A tyrosine at the end of a helix lay in the middle of the binding site, with a cluster of glutamates to one side. The target was the C-terminal region of a PanE/ApbA ketopantoate reductase from the Terrabacteria group, and the binder was a nanobody.

Target sequence: MLNVGVNQTCMVYGTTYGGVINEEEPHRTFISAMREVIAVANAEGIALSEKELNMYVSLIASLQPDLMPSMAQDRINKKPCEVDAFSGKLIELAERHGLHVPVNRFLNRQAKEIESEYI

Starting nanobody: QVQLVESGGGLVQAGGSLRLSCAASRRTSSIVSMAWFRQAPGKEREFVAKIIWPTGSTTYGDSVKGRFTISRDKGKNTVYLQMDSLKPEDTAVYYCAAGERYSDSNSESLFDYWGQGTQVTVSS

Structure prediction before any mutation:
Amino acid sequence: MLNVGVNQTCMVYGTTYGGVINEEEPHRTFISAMREVIAVANAEGIALSEKELNMYVSLIASLQPDLMPSMAQDRINKKPCEVDAFSGKLIELAERHGLHVPVNRFLNRQAKEIESEYI
Amino acid sequence: QVQLVESGGGLVQAGGSLRLSCAASRRTSSIVSMAWFRQAPGKEREFVAKIIWPTGSTTYGDSVKGRFTISRDKGKNTVYLQMDSLKPEDTAVYYCAAGERYSDSNSESLFDYWGQGTQVTVSS
Repeated sequence: MLNVGVNQTCMVYGTTYGGVINEEEPHRTFISAMREVIAVANAEGIALSEKELNMYVSLIASLQPDLMPSMAQDRINKKPCEVDAFSGKLIELAERHGLHVPVNRFLNRQAKEIESEYI
Repeated sequence: QVQLVESGGGLVQAGGSLRLSCAASRRTSSIVSMAWFRQAPGKEREFVAKIIWPTGSTTYGDSVKGRFTISRDKGKNTVYLQMDSLKPEDTAVYYCAAGERYSDSNSESLFDYWGQGTQVTVSS
């Protein structure tokens, strides 16, 4: 669940774990997307907070900065990815609870747009 | 592979305006940033403006900030540079560039595709 934020962000911006941590716009997008996930998880009765987000950010920052998550790798290889299996479900859950997830909707739409160019 | 074609250059008097266009010849969703650079005779190529394709976020070189505006039309795969309050020192060949990766940096080395350039001449 938490991996979807880093995967989608890296795919859309054509960047890496280091980029999502250190480059201004991808970092902001990544953090905002993760905060939306936390809000939806809490509405579903799963206790997540800024503490878990900070631990996850620290984990990502500890990875080799030039490595790419699987969705960013799939973009380079022009392979379909599983964006709907993750952010699509998040968007569905948000709608049931009347929550707005504009960053995740943006990332989902951009990932689908990128995939449509593979054909 | 992306081919970039600039247009809209020409001769204009100081204080005037021009609008440059850069069209991508083949659509590709792999482009993350598009930018304008310029090169005056005898000078190194200089960053002018950048737009982040997915978000529309913009960055400007100090010498053009407040006078130039970069924008995009995703439906036409085109980026624009609106140049207002033109000065003779804006005279240069203007190049469109595109990159497949995000960076906070505006270095030429971060851009993978380049157009052939369009001449802008600002007379006093």

Residues are numbered sequentially along each chain, not by an antibody scheme. The target's central tyrosine, Tyr13, met all three binder loops: Val32 in CDR1, Thr55 in CDR2 and Tyr102 in CDR3. CDR2 and CDR3 together covered the target's Glu23, Glu24 and Glu25, while CDR1 reached its Arg75 and Glu117.

Each step mutated the best design so far, called the reference, and only improvements were carried forward. All structures and outcomes were computed predictions, untested by experiment.

Step 1 changed Asp104 to Arg in CDR3: predicted binding deteriorated sharply versus the reference. The aspartate had rested against the target's Glu23 and Glu24 despite their like charge, and had hydrogen-bonded to the Glu24 backbone. Arginine offered the complementary charge, yet gave no reliable complex. The short side chain's fit and hydrogen bond may have mattered more than charge.

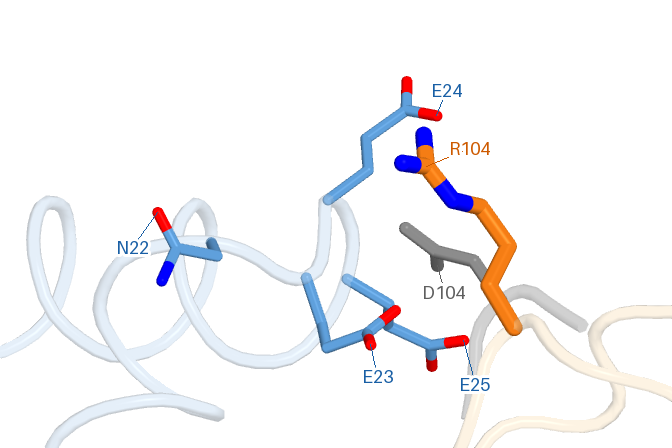
Asp104 to Arg, with the old side chain gray, the new one orange, and target residues Asn22 through Glu25 blue. Only one of the repeated predictions is pictured each time, with dashes for its possible hydrogen bonds; only those that persist from model to model count as bonds in the text.

When the binder underwent Ser30 to Ile, Glu100 to Ile and Tyr102 to Pro in step 2, its complex was predicted to form far less readily. Tyr102 had shared a backbone hydrogen bond with target Tyr13 and packed against Tyr13, Glu23, Glu25 and Pro26. Proline lacks both an aromatic ring and an amide hydrogen, making it a plausible cause, though the mutations were not separated.

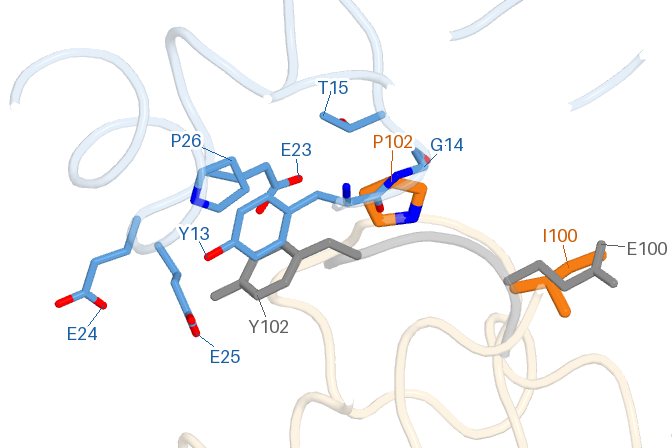
Tyr102 to Pro and Glu100 to Ile, overlaid on the earlier pose near target Tyr13, Gly14 and Glu25.

In step 3, Arg101 to Leu probably impaired binding, according to the prediction. Both CDR3 side chains lay against target Gly14, and binder Ile31 even gained a backbone hydrogen bond to target Arg75. The contacts did not explain the decline, although a positive charge might have suited this acidic site.

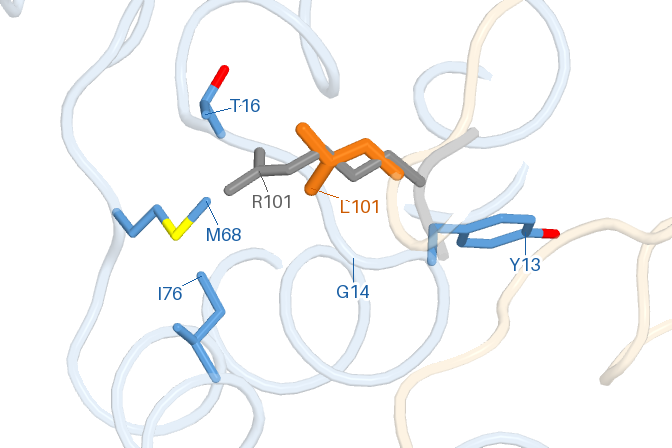
Arg101 to Leu beside target Tyr13, Gly14 and Met68.

Thr55 to Met, in step 4, was predicted to reduce affinity compared with the reference. Methionine still touched target Glu25 and Phe106, but gave up the Tyr13 contact and the hydrogen bond to Glu25. Bonds from binder Ser29 to target Arg75 and binder Lys74 to target Gln110 also disappeared. A longer side chain without a hydroxyl seemed a poor partner for the carboxylate.

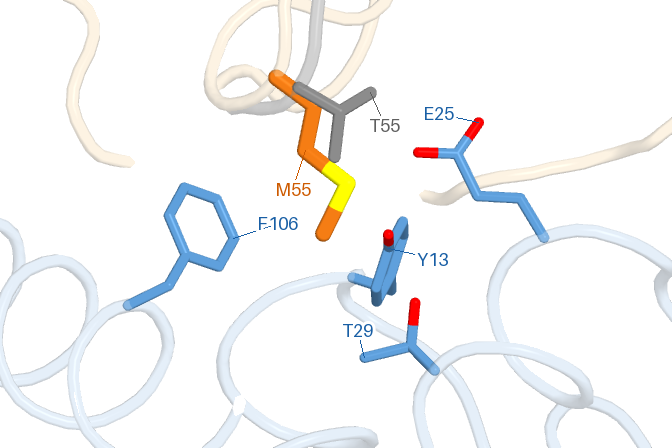
Thr55 to Met beside target Tyr13, Glu25 and Phe106.

Predicted affinity after step 5, which changed Val32 to Gly, Arg101 to Phe and Asp104 to Pro, was greatly reduced. The original residues had contacted target Tyr13, Gly14 and the Glu23–Glu24 pair, respectively. With all three altered and no dependable placement of the binder, the loss could not be apportioned.

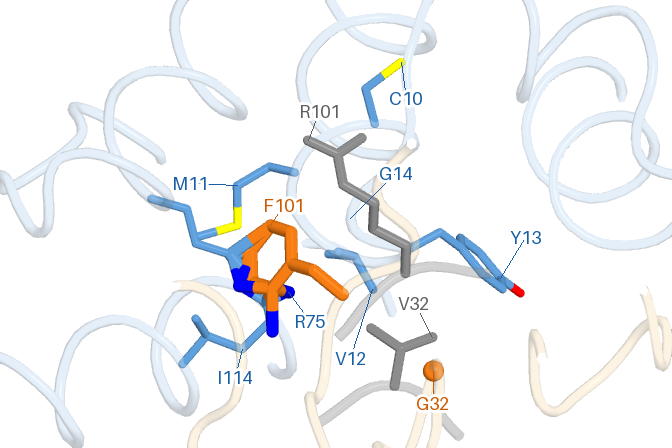
Arg101 to Phe and Val32 to Gly near target Tyr13, Gly14 and Arg75.

Step 6 changed Thr55 to Ser: modelled binding improved, and the variant became the reference. Serine kept the hydrogen bond to target Glu25 while shedding threonine's packing against Tyr13, Glu25 and Phe106. Taken with the methionine result, this suggested that the position needed a small hydrogen-bond donor more than nonpolar bulk.

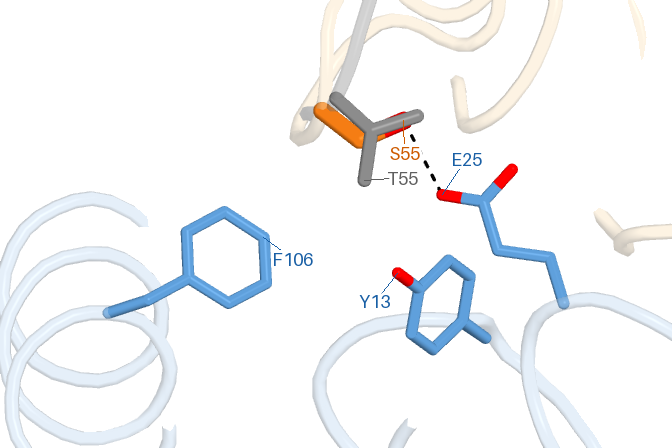
Thr55 to Ser beside target Tyr13, Glu25 and Phe106.

With Ile31 to Arg, Ile52 to Thr and Asp104 to Pro in step 7, the complex was expected to form much less readily. Ile31 had only grazed target Arg75, but Ile52 had packed against Tyr13, and Asp104 had bonded to Glu23 and Glu24. The new arrangement was uncertain; lost hydrophobic cover or a proline-constrained CDR3 could have contributed.

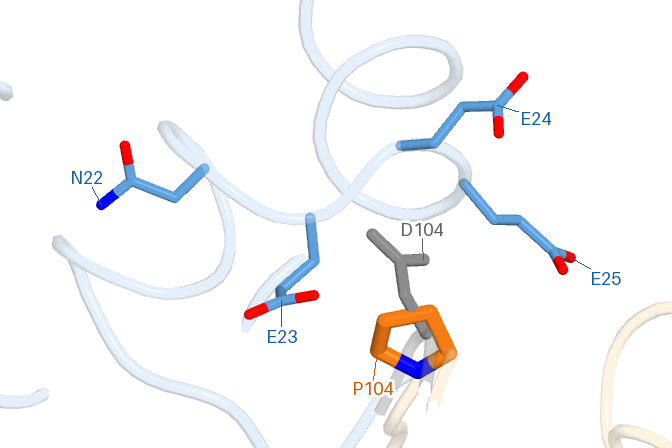
Asp104 to Pro beside target Asn22 through Glu25.

In step 8, Tyr102 to Phe severely impaired predicted binding. Phenylalanine preserved the backbone bond to target Tyr13 and the packing against Tyr13, Glu23, Glu25 and Pro26, so the contacts offered no explanation. Only the hydroxyl had gone, and its polarity may have suited the neighboring glutamates.

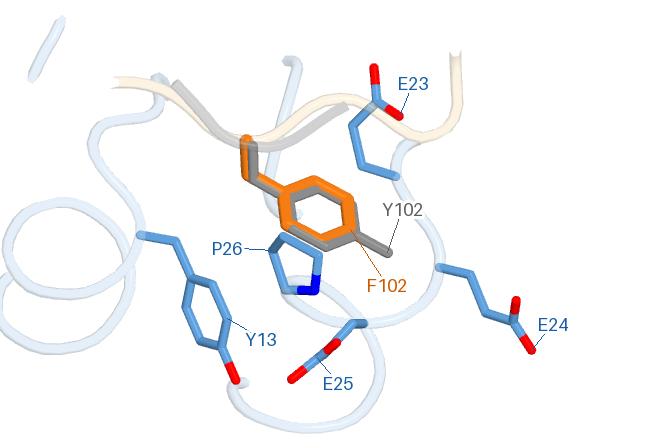
Tyr102 to Phe among target Tyr13, Glu23, Glu25 and Pro26.

Ile52 to Thr, Ser55 to Tyr and Glu100 to Asp, combined in step 9, were predicted to reduce affinity far below that of the reference. No trustworthy complex emerged. Tyrosine may have been too large to place its hydroxyl at target Glu25 as serine had, but the loss of Ile52 beside target Tyr13 was another candidate.

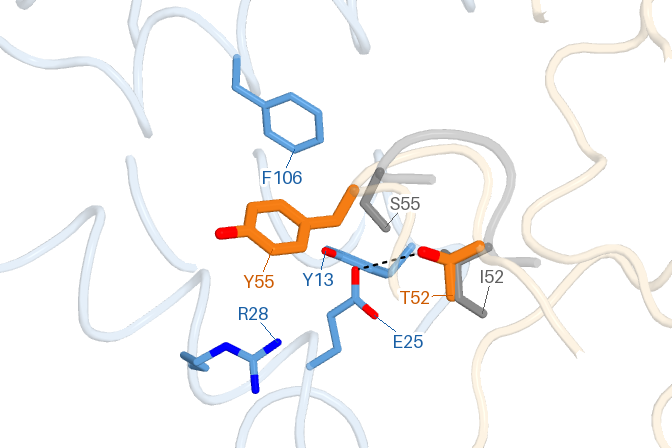
Ser55 to Tyr and Ile52 to Thr near target Tyr13, Glu25 and Phe106.

Computed affinity after Tyr102 to Asp, in step 10, was much lower. The binder could no longer be placed with confidence. Aspartate removed the ring that had lain against target Tyr13 and Pro26, and its charge was presumably repelled by Glu23 and Glu25.

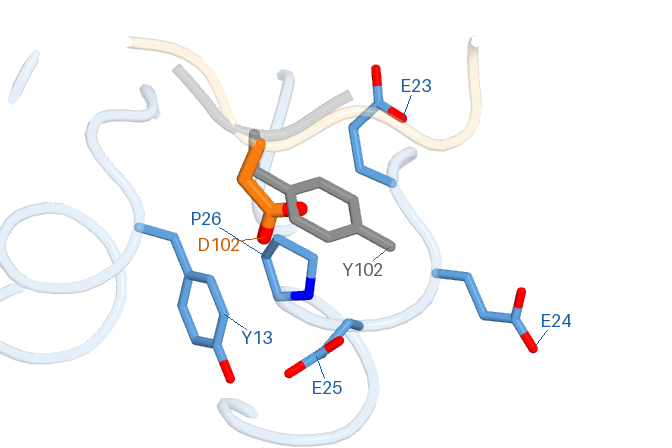
Tyr102 to Asp, overlaid on the earlier pose among target Tyr13, Glu23, Glu25 and Pro26.

Step 11 changed Ser55 to Glu and Ser103 to Val: predicted binding deteriorated steeply. Ser103 had scarcely reached target Glu23, whereas Ser55 had bonded to Glu25. Replacing that donor with a carboxylate likely caused repulsion, although the geometry was unresolved and valine could have shared the blame.

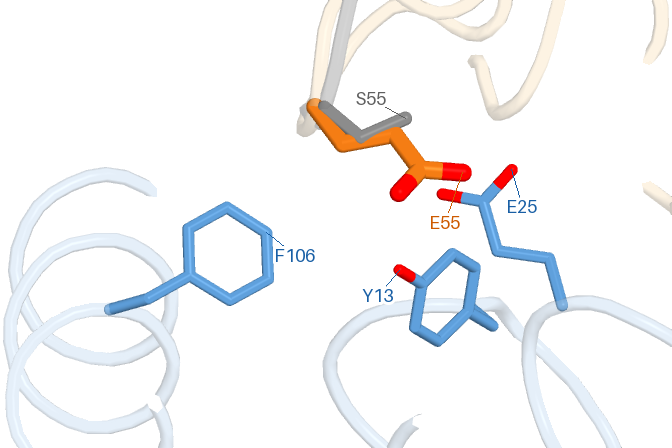
Ser55 to Glu, overlaid on the earlier pose beside target Tyr13, Glu25 and Phe106.

When CDR3 underwent Glu100 to Gly and Ser103 to Arg in step 12, the complex was predicted to form more readily, and both mutations entered the reference. Gly100 only brushed target Tyr13 and Gly14, as Arg103 did Glu23. Binder Thr28 gained a hydrogen bond to target Glu117, while Ser30 lost its backbone bond to Arg75. Both mutations made the loop less negative, which plausibly suited the acidic surface, but neither could be credited alone.

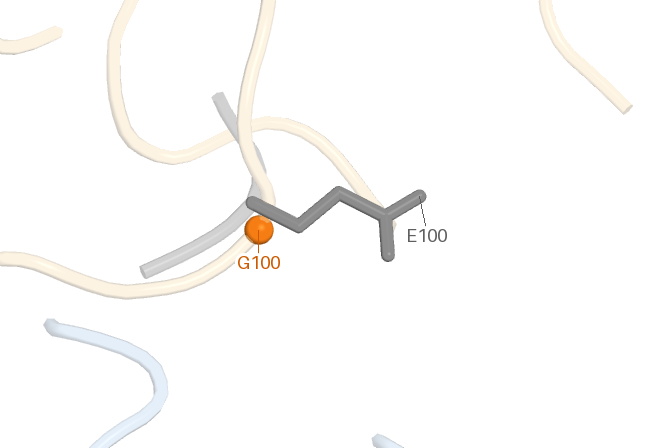
Glu100 to Gly, with no target residue close enough to be drawn.

In step 13, Leu110 to Arg made little or no difference to predicted binding, and the reference stood. Neither side chain at this CDR3 position held a steady contact with the target. Hydrogen bonds to target Glu117 from binder Ser29 and the Thr28 backbone were lost without evident cost.

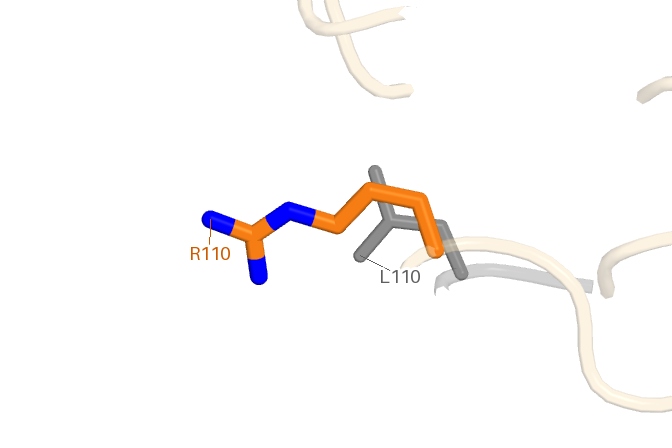
Leu110 to Arg, with no target residue within drawing distance.

Ser55 to Asp with Tyr102 to Phe, in step 14, was predicted to reduce affinity greatly. Ser55, which in this reference bonded to target Glu25 and touched Phe106, became an acid facing an acid, and the binding geometry became uncertain. Phenylalanine had already been damaging alone, so aspartate's share was unknown.

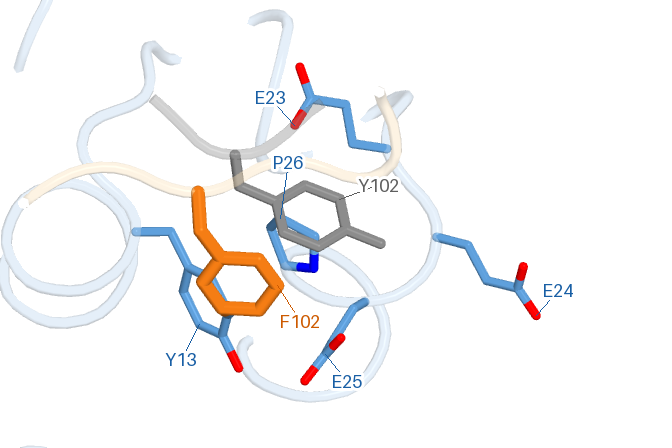
Tyr102 to Phe near target Tyr13 and Glu23 through Pro26.

Modelled affinity after Arg101 to Trp, in step 15, was reduced. Tryptophan kept the contact with target Gly14 and added Thr15 and Met68, while binder Ser29 lost a hydrogen bond to target Glu117. As with leucine, removing arginine's charge may have been costly, even with broader packing.

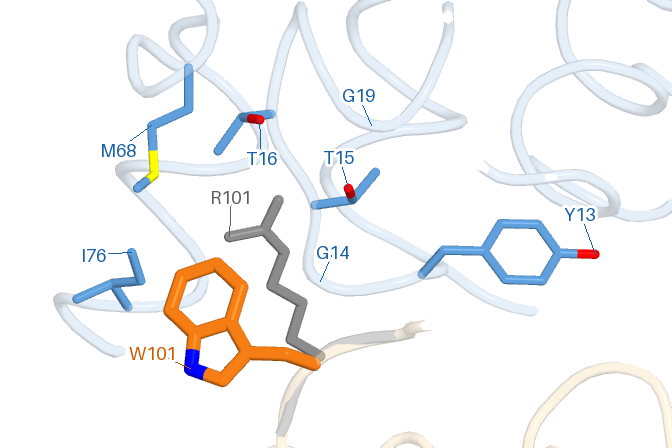
Arg101 to Trp beside target Gly14, Thr15 and Met68.

Step 16 changed Ser29 to Trp, Ser30 to Leu and Leu110 to Arg: predicted binding improved, and all three joined the reference. Trp29 retained backbone bonds to target Arg75 and Glu117. It gave up serine's side-chain bond to Glu117 and contact with Ile114, but spread across Lys78, Glu117 and Tyr118. Binder Pro54 gained contact with target Tyr13, and Thr28 lost its backbone bond to Glu117. Leu30 merely skimmed Arg75, and Arg110 had been neutral alone, so the broad indole ring was a likely contributor, though it was not tested separately.

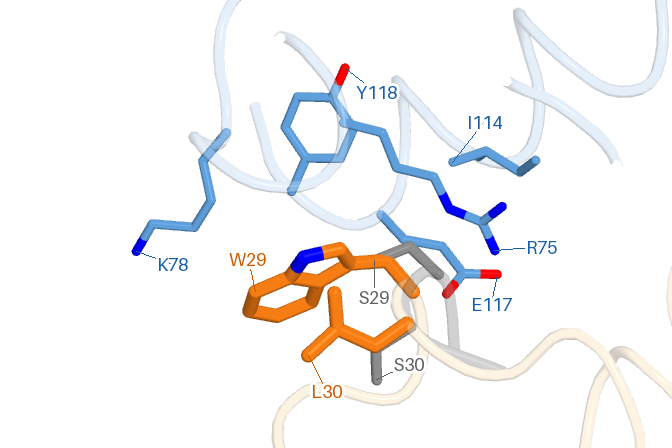
Ser29 to Trp and Ser30 to Leu near target Arg75, Lys78, Glu117 and Tyr118.

With Val32 to Ile, Ile52 to Val and Tyr102 to Arg in step 17, the complex was expected to form far less readily. All three original residues had packed around target Tyr13, and the variant had no well-defined placement. Reshaping two aliphatic side chains while removing a ring may have disrupted that enclosure.

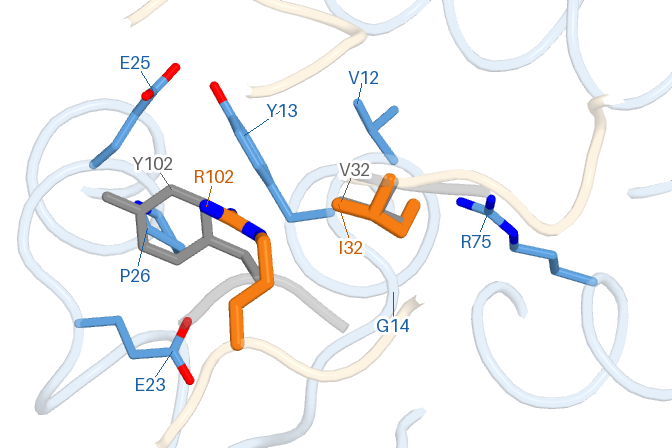
Tyr102 to Arg and Val32 to Ile near target Tyr13, Glu23 and Glu25.

In step 18, Val32 to Leu, Ser57 to Asn and Tyr102 to Phe strongly impaired predicted binding. Val32 had touched target Tyr13 and Ser57 had bonded to Glu25, but their replacements could not be located reliably. Phenylalanine alone might have accounted for the loss, leaving the other two mutations unjudged.

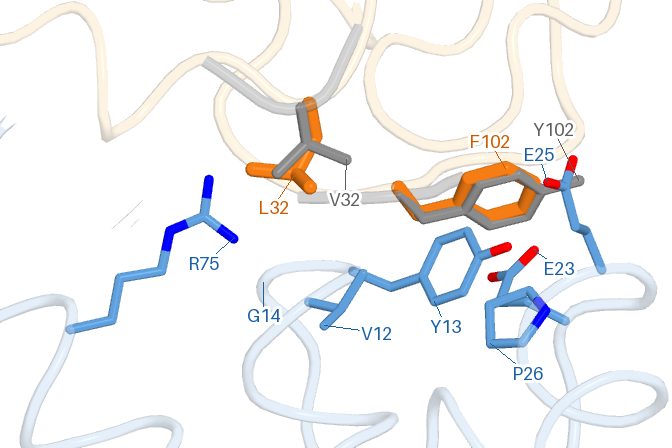
Tyr102 to Phe and Val32 to Leu near target Tyr13, Glu25 and Pro26.

The best design was that of step 16, predicted to bind far better than the start. It carried Ser29 to Trp, Ser30 to Leu, Thr55 to Ser, Glu100 to Gly, Ser103 to Arg and Leu110 to Arg, and its interface was modelled with confidence.

Final sequence: QVQLVESGGGLVQAGGSLRLSCAASRRTWLIVSMAWFRQAPGKEREFVAKIIWPSGSTTYGDSVKGRFTISRDKGKNTVYLQMDSLKPEDTAVYYCAAGGRYRDSNSESRFDYWGQGTQVTVSS

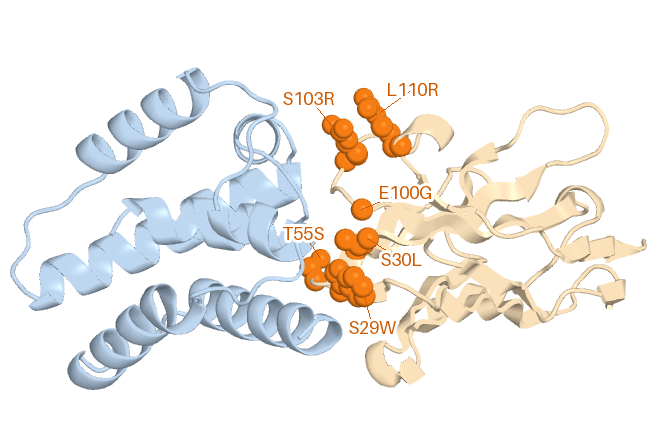
The final complex, with the target pale blue, the binder pale orange and the side chains that differ from the start as orange spheres.

Overall, the predictions favored a binder that surrounded target Tyr13 with nonpolar Val32, Ile52 and Pro54, and specifically with tyrosine at 102. They favored small hydroxyl side chains at binder positions 55 and 57, facing target Glu25, and a CDR3 with Arg101 against Gly14 and Asp104 bonded to the Glu24 backbone. In the final model, binder Arg103 formed a salt bridge with target Glu23, and framework Lys74 engaged target Gln110 and Glu113. CDR1 held target Arg75 and Glu117 largely through its backbone, with room for a large aromatic at 29.

The predictions disfavored replacing Tyr102, even with phenylalanine, and putting hydrophobic residues at 101. Designs with bulky or acidic residues at 55, or proline at 102 or 104, also fared poorly, though mostly alongside other mutations. A more positive CDR3 appeared to suit this acidic target, provided it did not come at the expense of Asp104.